The target is a DUF1330 domain-containing protein from Rhodospirillales.

Target sequence: MSAYMIFDVRRGDDRDAMKPYGEKVMSTLEPYGGKIIAASDDVVVREGDWDFDRILIVEFPSMEAAQAWYDSPEYQEILPIRLKANSDQMVIVDGLSAD

Starting nanobody, numbered sequentially along the chain: QVQLVESGGGLVQAGGSLRLSCAASGRIFDLEAMGWFRQAQGKEREFVATIIWLNGKTYYTNSVKGRFTISRDDATNTVYLQMNSLKPEDTAIYYCAAPYNWWYSDPEEEDDMSYWGQGTQVTVSS

All structures and shifts in binding described here are computed, and none has been checked by experiment.

Problem: What happens when the binder's Trp103, in CDR3, is swapped to Tyr?

Solution: Predicted affinity decreases, and the starting design remains the baseline. Trp103 lies against the target's Val25 and Leu56 and makes a backbone hydrogen bond to Arg54. The mutant cannot be placed reliably, so the idea that Tyr is too small or polar for this greasy patch stays tentative.

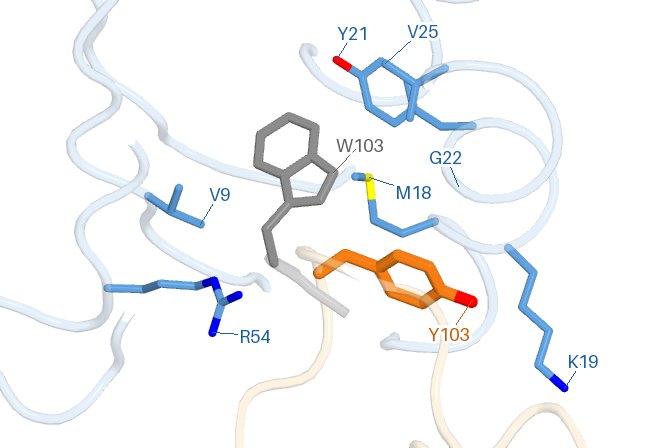
Trp103 to Tyr near the target's Tyr21, Val25 and Arg54, with the old side chain gray, the new one orange and target residues blue. Throughout, dashed lines are the polar contacts of just the one model drawn; a bond that most other predictions lack is treated as absent in the text.

Problem: How does Tyr100 to Val, in CDR3, fare?

Solution: Predicted affinity is essentially unchanged, so the baseline stays. Tyr100 rests on the target's helical Lys19, Gly22 and Glu23, and the smaller Val gives up Lys19. Elsewhere, the binder's Asp106 gains salt bridges to the target's Arg11 and Arg54. An aromatic ring appears dispensable at position 100.

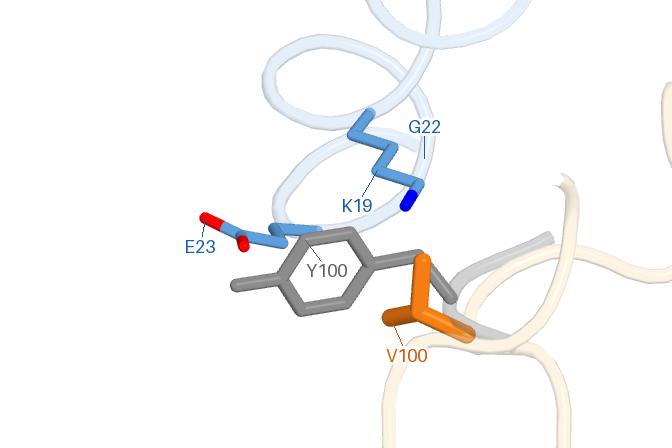
Tyr100 to Val beside the target's Lys19, Gly22 and Glu23.

Problem: What follows from Lys57 to Tyr, in CDR2?

Solution: The mutant matches the baseline in silico and is not kept. Lys57 forms a salt bridge with Asp42 in a target loop, while uncharged Tyr finds no lasting partner. Either the bridge contributes little, or new contacts, such as the binder's Leu54 with the target's Ala38, compensate.

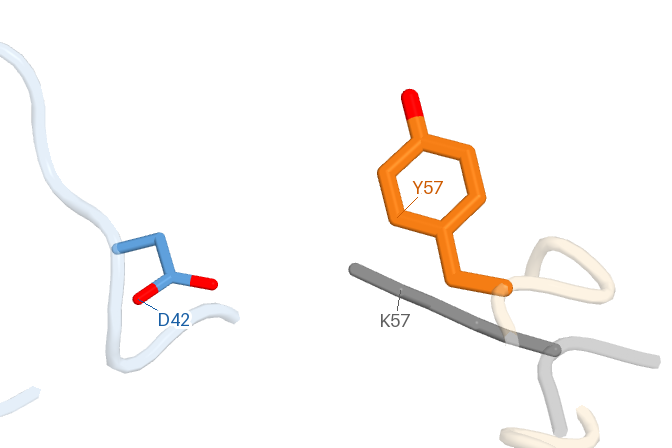
Lys57 to Tyr beside the target's Asp42.

Problem: What do Tyr104 to Phe and Asp111 to Leu, both in CDR3, do together?

Solution: The pair is expected to make little difference and is set aside. Lacking a hydroxyl, Phe104 loses the hydrogen bond to the target's Asp88, but stays against Val9, Met18, Tyr21 and Arg82 and adds Leu56. Asp111 only grazes the target, whereas Leu111 makes a backbone hydrogen bond to its Lys19. Opposing effects could be cancelling.

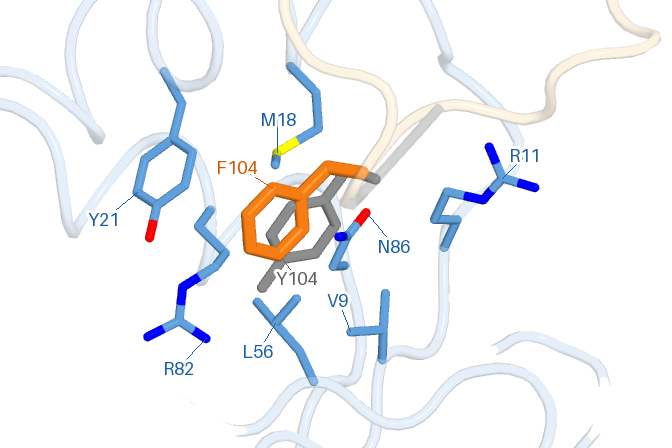
Tyr104 to Phe among target residues including Val9, Met18, Tyr21 and Arg82.

Problem: Where does Glu32 to Phe, in CDR1, lead?

Solution: Predicted affinity increases, and this mutant becomes the baseline. Glu32 brushes the target's Met26 and Ile36, and Phe only skims Arg54, so direct contact explains little. CDR3 also resettles: Trp103 reaches the target's Arg82 and trades its backbone hydrogen bond with Arg54 for one with Asn86. Removing a charge beside hydrophobic residues may favor this arrangement.

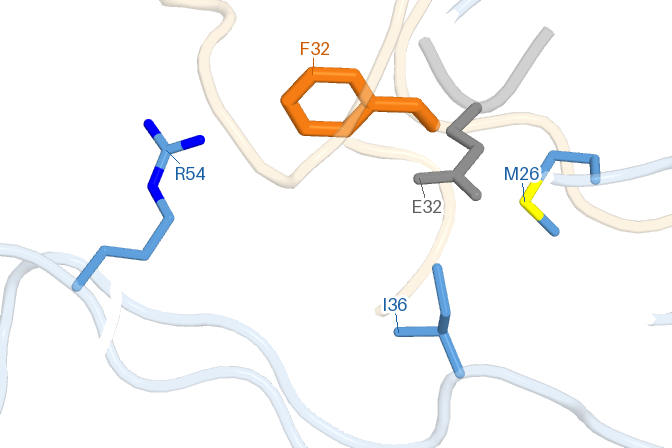
Eu32 to Phe near the target's Met26, Ile36 and Arg54.

Problem: With Phe32 in place, how does Tyr100 to Ile compare?

Solution: It outperforms the baseline in silico and is carried forward. Here Tyr100 hydrogen bonds to the backbone of the target's Arg15 and lies along Met18, Lys19 and Gly22, while Ile touches just Gly22 and Glu23. The binder's Phe32 now settles against the target's Arg54, and Trp102 against Met26. A compact side chain may seat the loop better, although Val brought no gain in the starting design.

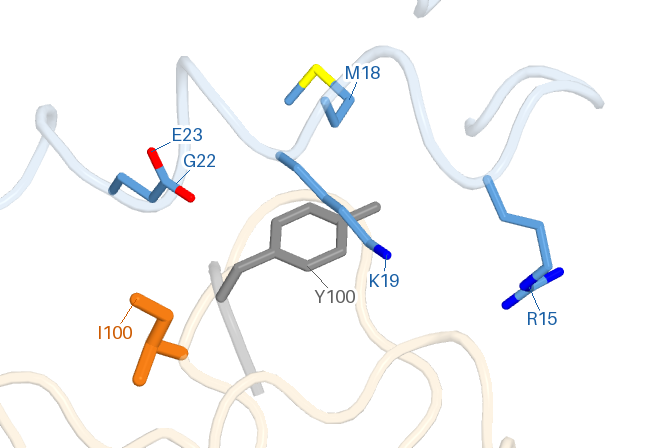
Tyr100 to Ile near the target's Arg15, Met18, Lys19, Gly22 and Glu23.

Problem: What is the effect of Tyr104 to Ile, in CDR3?

Solution: Predicted affinity decreases sharply, and the swap is dropped. In this baseline, Tyr104 lies against the target's Arg11, Arg15 and Met18, with hydrogen bonds to Arg11 and the Gly12 backbone. Ile leaves that loop for the helical Met18, Lys19 and Gly22. Since Phe was tolerated in an earlier pair, the ring may matter more than the hydroxyl.

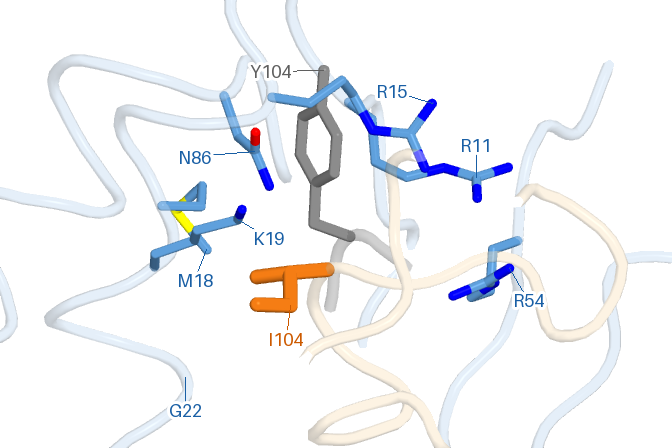
Tyr104 to Ile near the target's Arg11, Arg15, Met18, Lys19 and Gly22.

Problem: What does Trp103 to Gln, in CDR3, do?

Solution: It is expected to hurt badly, leaving the baseline in place. Trp103 now nestles among the target's Phe7, Tyr21, Val25, Ile36, Leu56 and Arg82. Gln loses all of that and makes only a backbone hydrogen bond to Arg54. Together with the Tyr result, this suggests a largely hydrophobic pocket that needs the full indole ring.

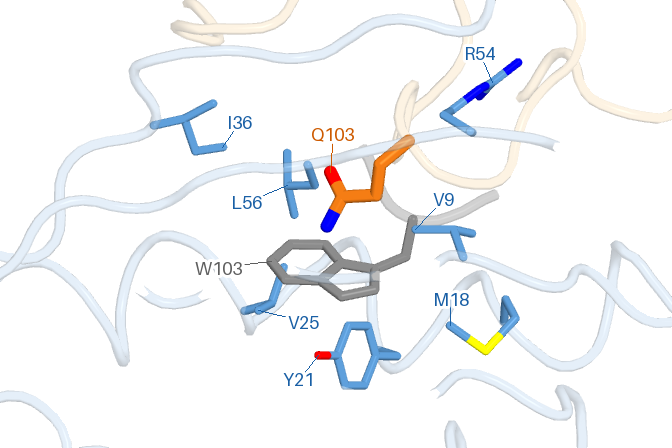
Trp103 to Gln among target residues including Tyr21, Val25, Ile36 and Leu56.

Problem: How does Ile100 to Leu, in CDR3, turn out?

Solution: The mutant underperforms in silico, so Ile stays. Both isomers touch the target's Gly22 and Glu23, so these contacts do not explain the gap. With Leu, the binder's Phe32 leaves the target's Arg54 and Tyr59 loses its hydrogen bond to Asp42. Ile branches closer to the backbone, which may help position the loop.

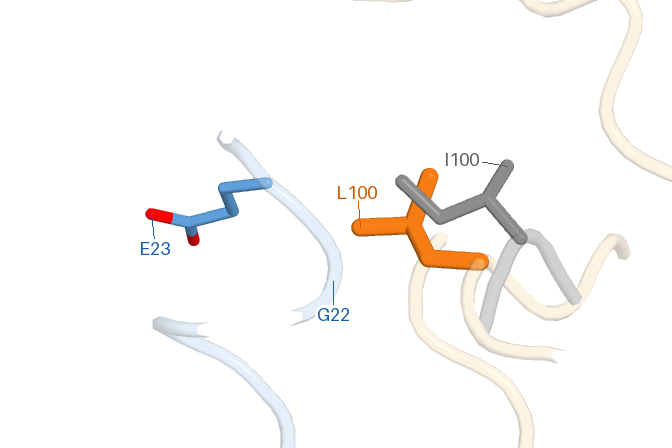
Ile100 to Leu beside the target's Gly22 and Glu23.

Problem: What comes of Leu54 to Gly, in CDR2?

Solution: A large decrease in predicted affinity rules it out. Leu54 covers Ile37 and Ala38 on a target strand, and Gly, having no side chain, makes no lasting contact. The lost hydrophobic cover is the likely cause, perhaps along with a floppier loop.

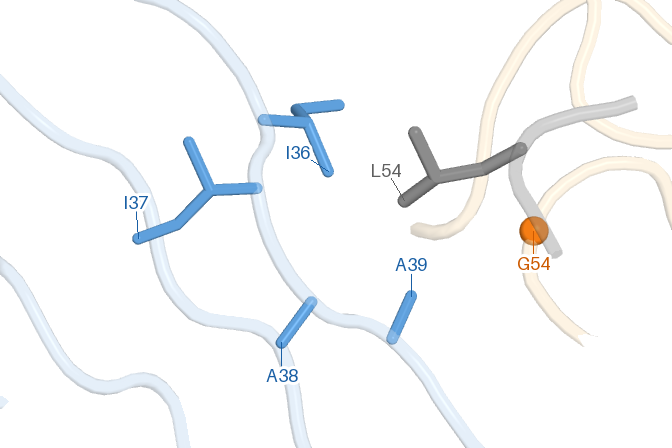
Leu54 to Gly beside the target's Ile36, Ile37, Ala38 and Ala39.

Problem: How do Arg27 to Pro, in CDR1, and Asp112 to Glu, in CDR3, fare together?

Solution: The pair is expected to hurt considerably and is not kept. Arg27 forms a salt bridge with the target's helical Glu30, which Pro cannot replace. Glu112 preserves Asp's salt bridge to the target's Arg15 and also leans against it. The broken bridge is the more obvious suspect, but this mutant cannot separate the swaps.

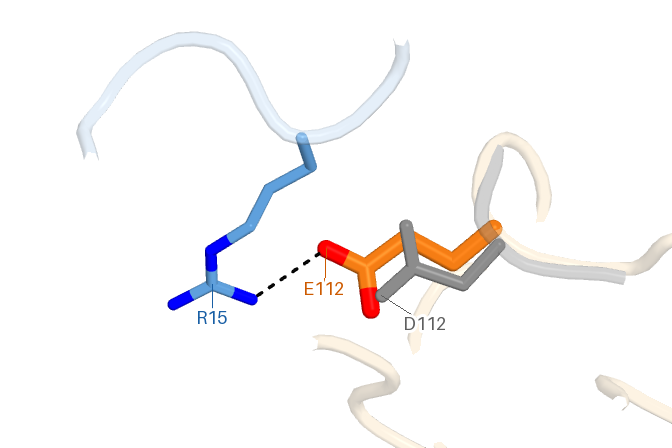
Asp112 to Glu beside the target's Arg15.

Problem: What happens with Asn101 to Leu plus Asp112 to Glu, both in CDR3?

Solution: This mutant underperforms by a wide margin in silico, and the baseline stands. Asn101 hydrogen bonds to the backbone of the target's Met18 and touches Gly22. Leu contacts Tyr21 and Gly22, but its side chain cannot make that bond. Glu112 keeps the bridge to the target's Arg15, yet it appears in both of these pairs and may share the blame.

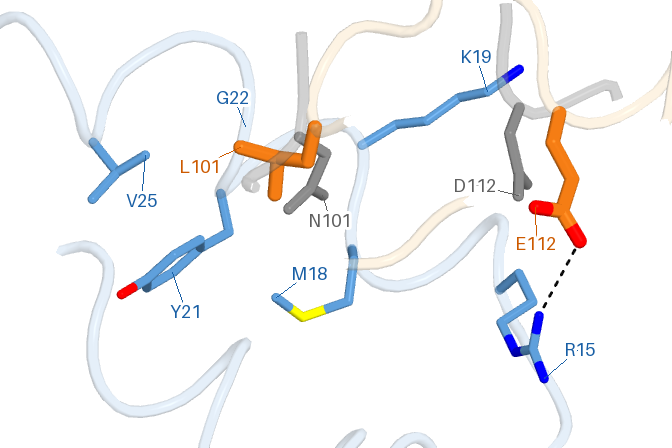
Asn101 to Leu and Asp112 to Glu near the target's Arg15, Met18, Tyr21 and Gly22.

Problem: What does Phe32 to Gln, in CDR1, bring?

Solution: Predicted affinity decreases steeply, so Phe stays. Its ring lies against the target's Arg54, whereas Gln merely grazes Met26, and the binder shifts on the target. Gln is neutral, so the earlier gain over Glu probably owes something to the ring itself, beyond the removal of charge.

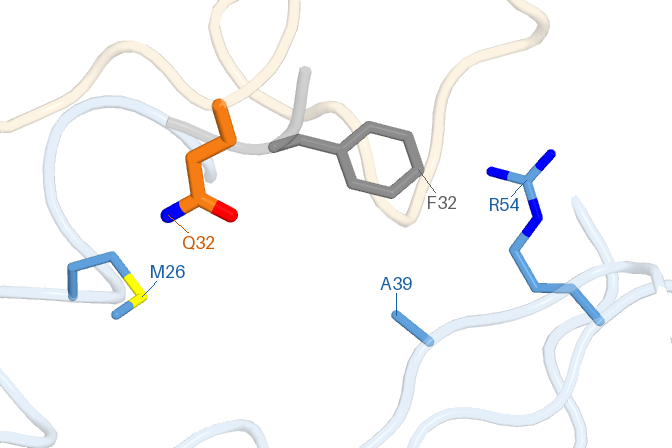
Phe32 to Gln near the target's Met26, Ala39 and Arg54.

Problem: What is the result of Asp30 to Asn, in CDR1?

Solution: The swap is expected to hurt greatly and is discarded. Asp30 rests against the target's Met26, while Asn only brushes Met26 and Glu23. The binder's Phe32 and Leu54 also lose target contacts, and its Asp106 approaches the like-charged Asp41 of the target. Why so small a change spreads this far is unclear.

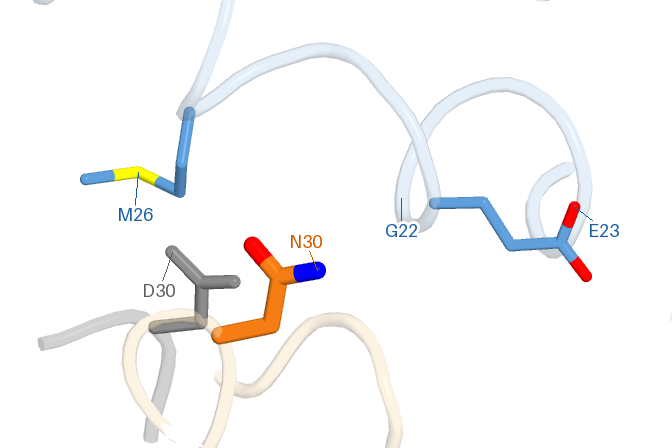
Asp30 to Asn near the target's Gly22, Glu23 and Met26.

Problem: How does Arg27 to Gln, in CDR1, compare?

Solution: In silico it underperforms heavily, and Arg is retained. Uncharged Gln loses the salt bridge to the target's Glu30 and finds no other stable contact. This swap stands alone and lacks proline's backbone constraints, so it strengthens the case that the charge pair matters.

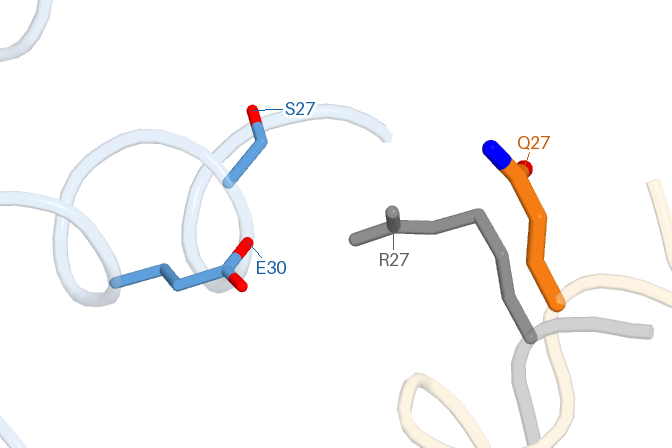
Arg27 to Gln near the target's Ser27 and Glu30.

Problem: What do Asp30 to Tyr, in CDR1, and Trp102 to His, in CDR3, do together?

Solution: Predicted affinity increases, and the mutant becomes the baseline. Tyr30 keeps the contact with the target's Met26 and reaches Glu30, forming a hydrogen bond. The smaller His102 gives up the target's Met26 but keeps Ile36, Ala39 and the backbone hydrogen bond to Arg54. The binder's Phe32 also gains the target's Ala39. Either swap, or both, could be responsible.

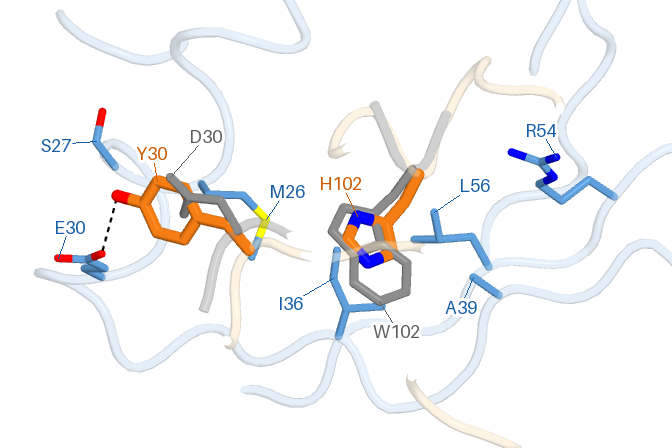
Asp30 to Tyr and Trp102 to His near the target's Met26, Glu30, Ile36, Ala39 and Arg54.

That mutant is the best overall, carrying Asp30 to Tyr, Glu32 to Phe, Tyr100 to Ile and Trp102 to His. It far outperforms the starting design in silico, though its modelled interface is only moderately certain.

Final sequence: QVQLVESGGGLVQAGGSLRLSCAASGRIFYLFAMGWFRQAQGKEREFVATIIWLNGKTYYTNSVKGRFTISRDDATNTVYLQMNSLKPEDTAIYYCAAPINHWYSDPEEEDDMSYWGQGTQVTVSS

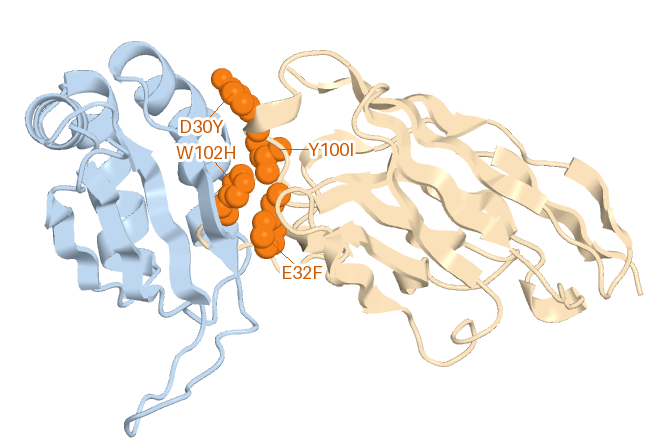
The whole final complex, with the target pale blue, the binder pale orange and side chains that differ from the start as orange spheres.

For this target, the predictions favor a CDR3 with Trp103 in the hydrophobic pocket between helix and sheet, an aromatic residue at 104 beside the target's Arg15 and Met18, and Ile100 against its Gly22. Around that core, they favor Phe32 against the target's Arg54, hydrophobic Leu54 over its Ile36 to Ala38 strand, and positively charged Arg27 opposite its Glu30. Tyr30 and His102 are supported only as a pair, as is keeping Asn101 and Asp112, while Lys57 looks replaceable.

The predictions argue against smaller or more polar residues at binder position 103, Ile at 104, Leu at 100, Glu or Gln at 32, Gly at 54, Asn at 30 and loss of the positive charge at 27.